An exposed phenylalanine projects from a helix of the DUF296 domain-containing protein, the target of this 63-residue minibinder. An acidic loop lies to one side of it, and a nonpolar patch lies farther along the helix. All structures and binding outcomes described here are computed rather than measured.

Target sequence: MKHRIDKNFIIAKLDKDEDLMFQLENLAVLYNINAGIILTGIGMLKNFEVGYFNGSNYDSININERYELVSMHGSITKNEPRLHIHVGLASPKKELIGGHLIRATVDPLVELTILKIDGSFSRVYNPETNLKEFDPVI

Starting binder sequence: MEAYEAILKALRESGLSDIEAYVEAVSKEYGVPKKELRRGVASSADKLEGIAFVVVRYQRENQ

Modelled complex:
């Protein structure tokens, strides 16, 4: 992985066979990101899992083929789950699928930009939704 | 960042025989579980970068 910071923008290029979620966590640690926004992510992914929240759990699919990463957006918080990421992924036939990103492997590359914001974002459990919800205040 | 760069430089300069030798030496020096170091190796294109990231992450989580 190649990466740098310019002002508050972390710019990274992930290489083939890198674990996407693992490397995002490492960037968050390395640059001390307690409040972050994933602005862009483009490239290709293989061996990925995307989910849909059914009210209790994520209903997910696993795809081992290589898809085009056409969109990637999310937030980074101080506490777990630290990463919340949604993706759009295009098949070789250009059919778009997407959802809540659970895991992915990079192939051949991913280009991404993260905005580092001062202070912290949090995840706060809400029993009405059964989710640890984004809180930009605490 | 300074800790990451210092660790990575030391790893690159040590000239150990294979990646498992790095895992053993780093686990002994930094107290990081070998399992976590091997996960870093498997998850990174540059295996020594993967090890350095795991050390920095472990230090933050155990501070």
């Amino acid at each position: 992985m190649k990466h740098r910071i310019d002002k508050n923008f972390i710019i990274a290029k992930l290489d083939k066979d890198e674990d996407l979620m693992f490397q995002l966590e490492n960037l968050a640690v390395l640059y001390n990101i307690n409040a972050g926004i994933i602005l862009t992510g483009i490239g290709m992914l293989k061996n990925f899992e995307v989910g849909y929240f059914n009210g209790s759990n994520y209903d997910s699919i696993n795809i081992n083929e290589r898809y085009e990463l056409v969109s990637m957006h999310g937030s980074i918080t101080k506490n777990e789950p630290r990463l919340h990421i949604h993706v759009g992924l295009a098949s070789p036939k250009k059919e778009l699928i997407g959802g809540h990103l659970i895991r992915a492997t990079v192939d051949p590359l991913v280009e991404l930009t993260i905005l580092k914001i001062d202070g912290s974002f949090s995840r706060v459990y809400n029993p009405e939704t059964n989710l640890k919800e984004f809180d930009p205040v605490i | 960042m300074e800790a990451y760069e210092a660790i990575l430089k030391a790893l690159r300069e040590s000239g150990l025989s294979d990646i498992e030798a790095y895992v053993e030496a780093v686990s002994k020096e930094y107290g990081v579980p070998k399992k976590e170091l091997r996960r870093g190796v498997a998850s990174s294109a540059d295996k020594l970068e993967g090890i350095a990231f795991v050390v920095v992450r472990y230090q933050r989580e155990n501070q």

The phenylalanine, target F22, meets binder R39, S43 and V54. Binder S43 and A45 hydrogen-bond to the acidic loop, while binder M1, Y4, F53, R57 and R60 cover the patch around target V29, L30 and Y31. Each trial modifies the parent sequence, meaning the best design so far.

Trial 1 is G40W/R60M. Binder G40 grazes target F22, and R60 rests on target V29 near the like-charged R82. There is reason to expect that the pair makes binding much weaker. No reliable complex emerges; tryptophan may crowd F22, but neither edit is isolated.

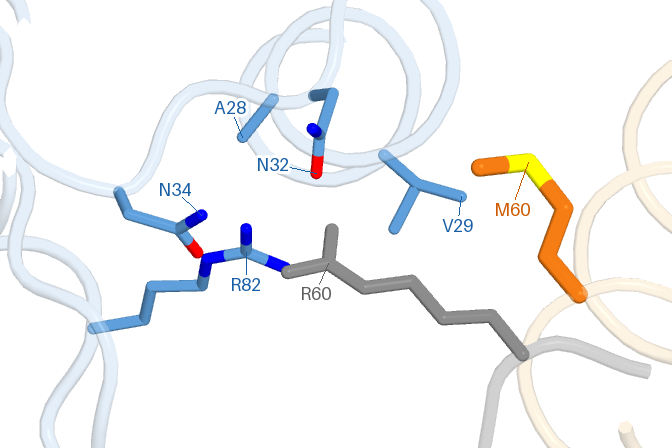
R60M near target V29, N32 and R82, with the old side chain gray, the new one orange and target residues blue. Each close-up shows one of several predicted models, with close polar atoms joined by dashes; the text goes by what most predictions agree on, which may be fewer bonds.

Trial 2, M1W, replaces the binder's first residue, which lies against target L30 and Y31. With this edit present, the binder's hold is predicted to loosen. Tryptophan keeps both contacts and also reaches target H3, so the contacts do not explain the decline.

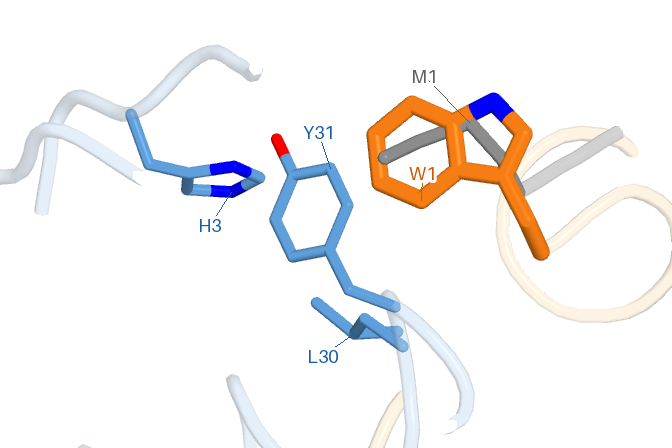
M1W beside target H3, L30 and Y31.

Trial 3, E49L, alters a glutamate in binder helix 4 that brushes target M1. The edit is predicted to be detrimental to binding. Leucine only skims target M1 and N26, perhaps leaving a nonpolar group poorly buried.

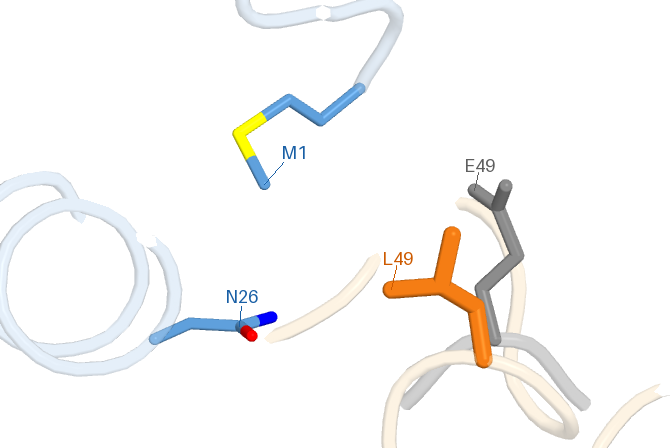
E49L with target M1 and N26.

Trial 4, S27H, falls in binder helix 2, at a position without lasting target contact. The computed takeaway is that binding holds roughly steady. Histidine also stays clear of the target, which probably explains this, and the edit is not kept.

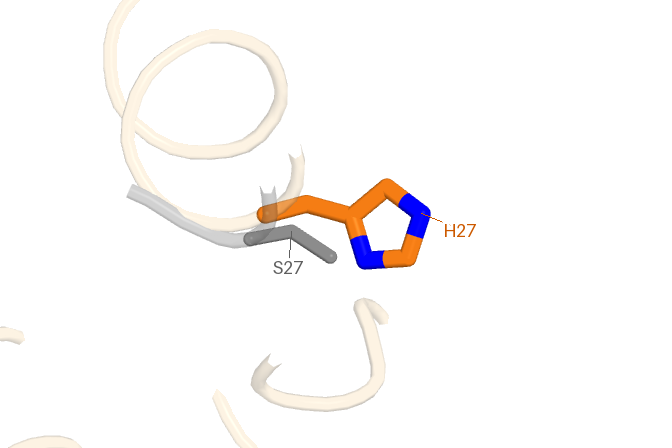
S27H, with no target residue near enough to draw.

Trial 5 is S43D/F53L. Binder S43, in helix 3, touches target F22 and shares a backbone hydrogen bond with D19; binder F53, in helix 4, covers target M1, N26 and L30. Weaker binding is expected from the pair. Aspartate keeps the bond but brings negative charge beside D19, and leucine no longer reaches M1. Either could contribute.

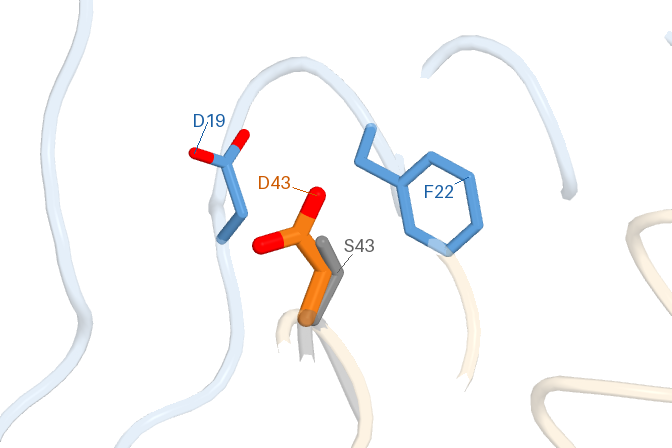
S43D beside target D19 and F22.

Trial 6, G40S, adds a side chain where binder helix 3 just meets target F22. With serine present, the modelled hold loosens. Serine settles against F22 and binder A45 reaches target D15, but binder S44 loses its hydrogen bond to target Q23 and V54 leaves F22. The added group may shift how the binder sits.

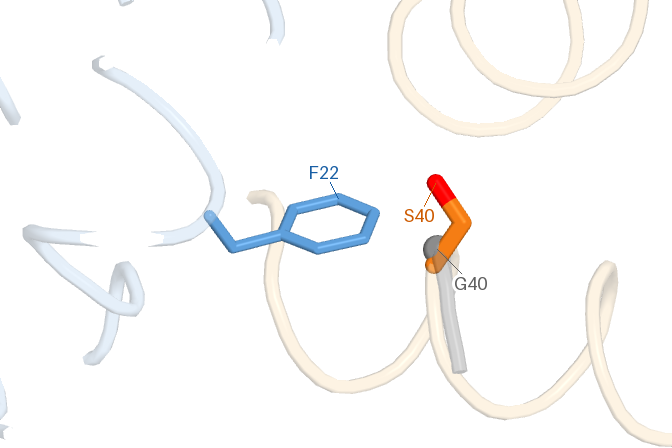
G40S next to target F22.

Trial 7, A45D, changes a binder loop residue that leans on target E18 and bonds to it through the backbone. The edit is predicted to harm binding. Both contacts persist, but aspartate now sits against target D15, suggesting charge repulsion.

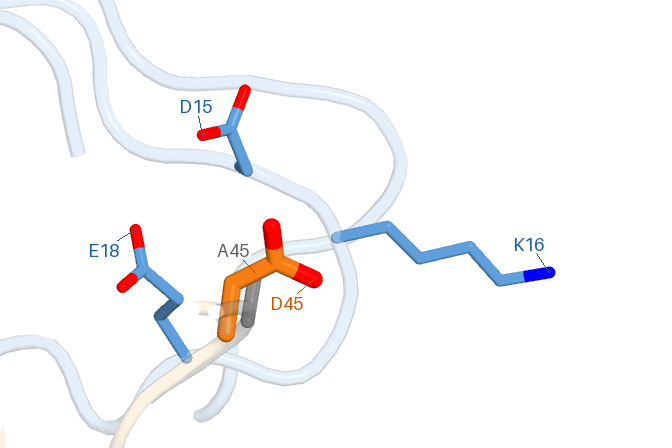
A45D among target D15, K16 and E18.

Trial 8, S43A, removes the hydroxyl from the binder residue facing target D19 and F22. Here predicted binding improves, and S43A enters the parent sequence. Alanine preserves the backbone bond and ring contact, although binder V54 eases away from F22. Its preference for helices and lower cost of burial are plausible reasons.

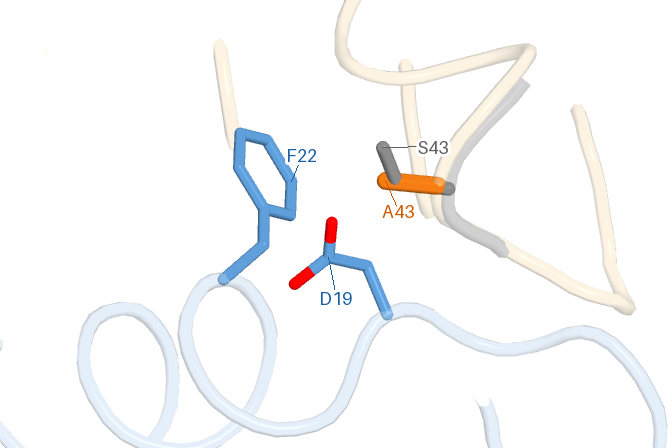
S43A beside target D19 and F22.

Trial 9, E49R, reverses the binder's charge at its glancing contact with target M1. There is reason to expect much weaker binding. Arginine merely brushes target H3, and binder R57 loses a hydrogen bond to target N26 present in the parent sequence. The long cationic side chain may unsettle the placement of helix 4.

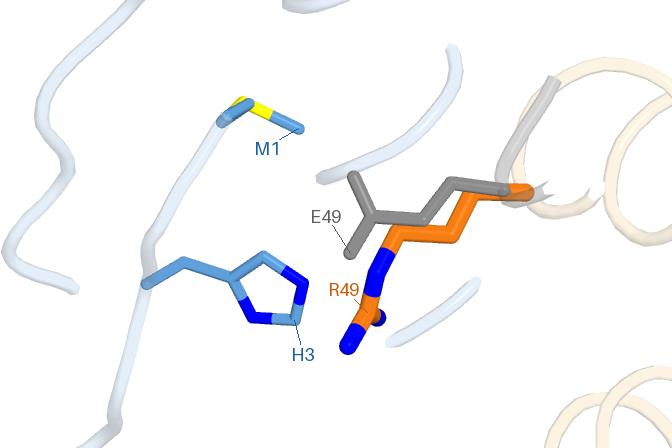
E49R with target M1 and H3.

Trial 10 is M1I/V54A. Binder M1 contacts target L30 and Y31, while V54 now only grazes target F22. With both edits present, the hold is expected to loosen. Isoleucine retains methionine's partners, whereas alanine falls short of F22; altered shape at either position could be responsible.

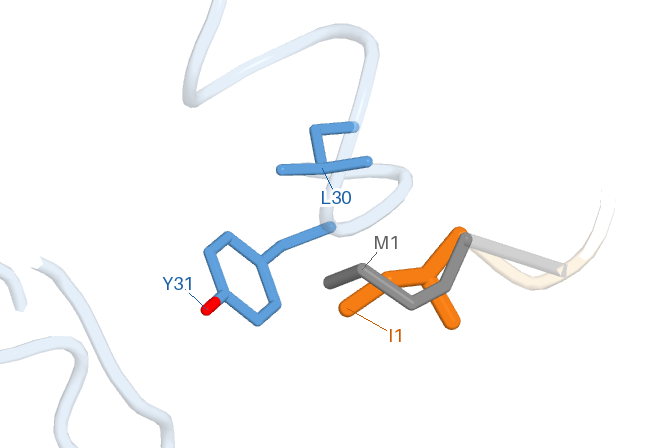
M1I against target L30 and Y31.

Trial 11, G40A/F53L, changes the binder glycine near target F22 and the ring covering target M1, N26 and L30. The pair is predicted to be about neutral and is not kept. Binder A40 and V54 close on F22, and binder Y4 and E49 engage target H3. These gains may offset the loss of position 53's contact with M1 and of binder R57's bond to N26.

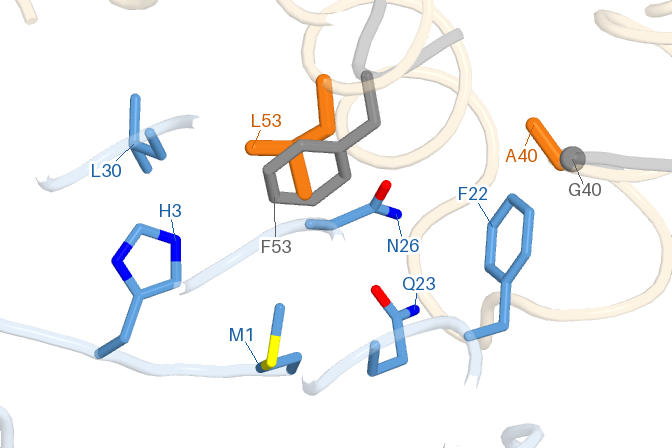
G40A/F53L with target M1, H3, F22, Q23, N26 and L30.

Trial 12 is R39L/A45D. Binder R39, in helix 3, lies along target F22, and A45 engages target E18. The computed result is that binding deteriorates sharply, with no dependable bound arrangement. A45D is already unfavorable in trial 7, so the share due to R39L is unknown.

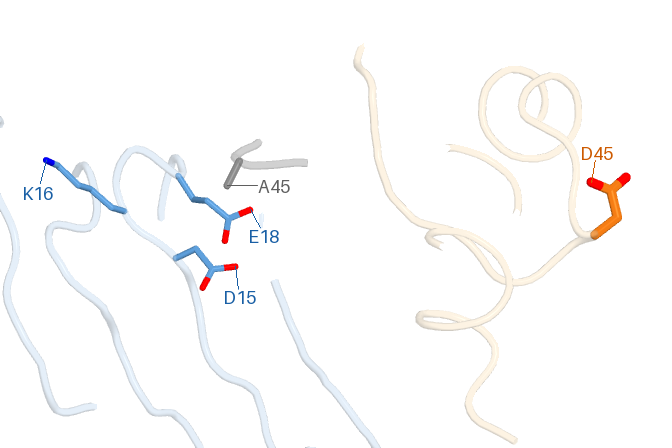
A45D near target D15, K16 and E18, with the variant superposed on the earlier design's pose.

Trial 13, V54Q, replaces the binder's helix 4 valine at the edge of target F22. Stronger binding is expected, and V54Q joins S43A in the parent sequence. Glutamine lies against F22 and hydrogen-bonds to target N26, so its length and amide tip probably suit this mixed surface. Elsewhere, binder Y4 meets target H3 and R60 bonds to the target L30 backbone, while binder R57 releases N26 and E49 approaches the like-charged target E18.

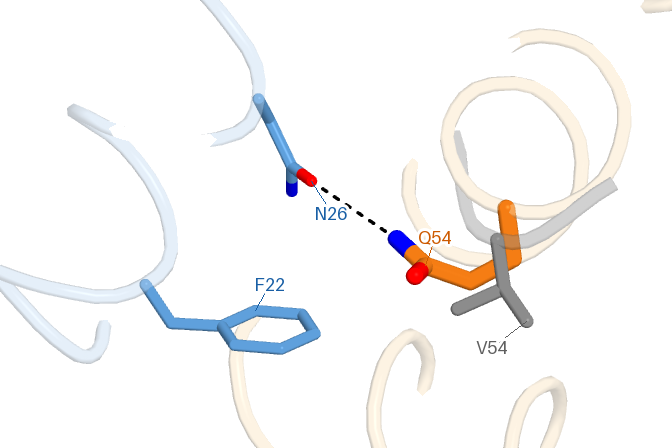
V54Q with target F22 and N26.

Trial 14, E2K/R12E, reverses two charges in binder helix 1, neither in sustained contact with the target. With this pair present, the predicted hold loosens greatly. No credible complex forms and the contacts offer no explanation, though the binder's own fold might be disturbed.

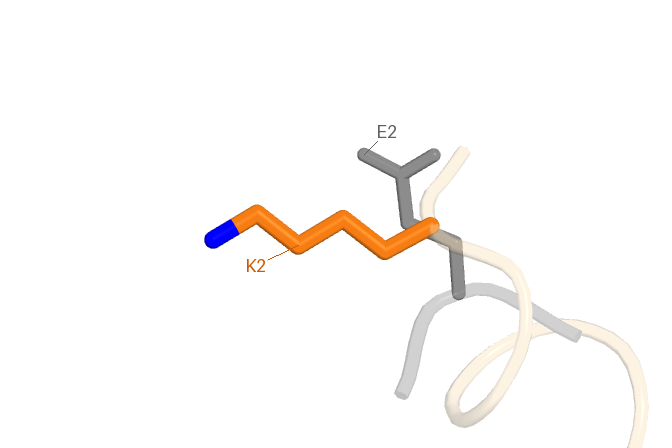
E2K superposed on the earlier design's pose, with no target residue near enough to draw.

Trial 15, A45S, adds a hydroxyl to the binder loop residue resting on target E18. The edit is predicted to be strongly detrimental. Serine hydrogen-bonds to target D15, E18 and the M1 backbone. However, binder E49 loses its own bond to that backbone and moves from E18, and binder Y4 leaves target H3. Serine and glutamate may compete for the same polar site.

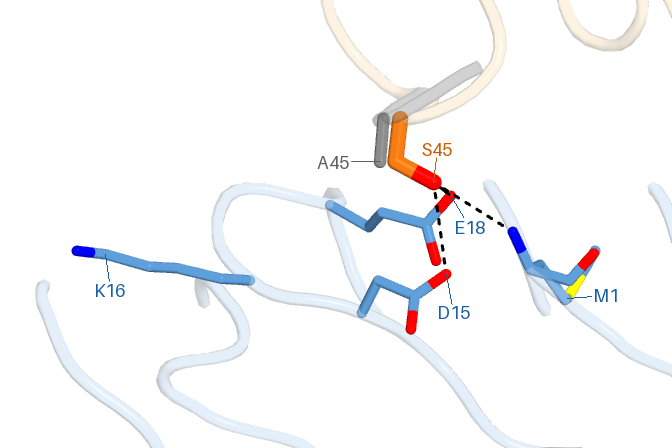
A45S among target M1, D15, K16 and E18.

Trial 16 is A45S/E49Q. Binder A45 sits on target E18, while E49 bonds to the target M1 backbone close to that same acid. This time predicted binding improves, and both edits are kept. Serine bonds to target D15 and retains the E18 contacts, and glutamine holds the M1 backbone without a negative charge. Only E49Q separates this variant from trial 15, suggesting that a neutral amide lets both residues fit beside the acidic loop. E49Q alone is untested.

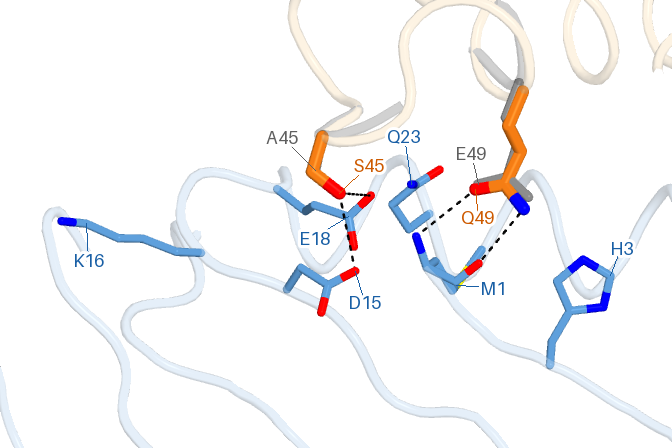
A45S/E49Q with target M1, H3, D15, K16, E18 and Q23.

The best design carries S43A/A45S/E49Q/V54Q. Its interface is modelled with confidence, and it is predicted to bind far better than the starting design.

Final binder sequence: MEAYEAILKALRESGLSDIEAYVEAVSKEYGVPKKELRRGVAASSDKLQGIAFQVVRYQRENQ

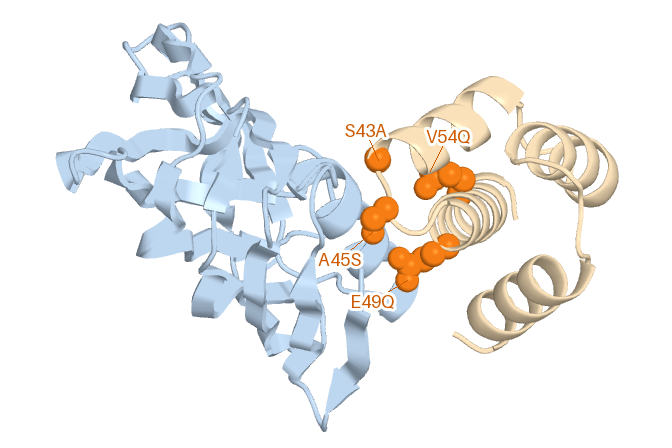
The final complex, with the target pale blue, the binder pale orange and side chains that differ from the start as orange spheres.

The predictions favor a binder that surrounds target F22 with the long side chain of R39, an alanine at 43 whose backbone bonds to target D19, and a glutamine at 54 that also reaches target N26. Beside the acidic loop they favor neutral hydrogen-bonding residues, specifically S45 together with Q49. Over target V29, L30 and Y31, the favored design retains the binder's methionine at 1, aromatic rings at 4 and 53, and arginines at 57 and 60. Binder R57 also forms a salt bridge with target E25, and R60 bonds to the target backbone.

The predictions argue against aspartate facing the acidic loop, most clearly at binder position 45, and against leucine or arginine at 49, tryptophan at 1, serine at 40, and S45 while E49 remains. Extra contacts alone do not ensure better predicted binding, so neighboring positions are best judged together.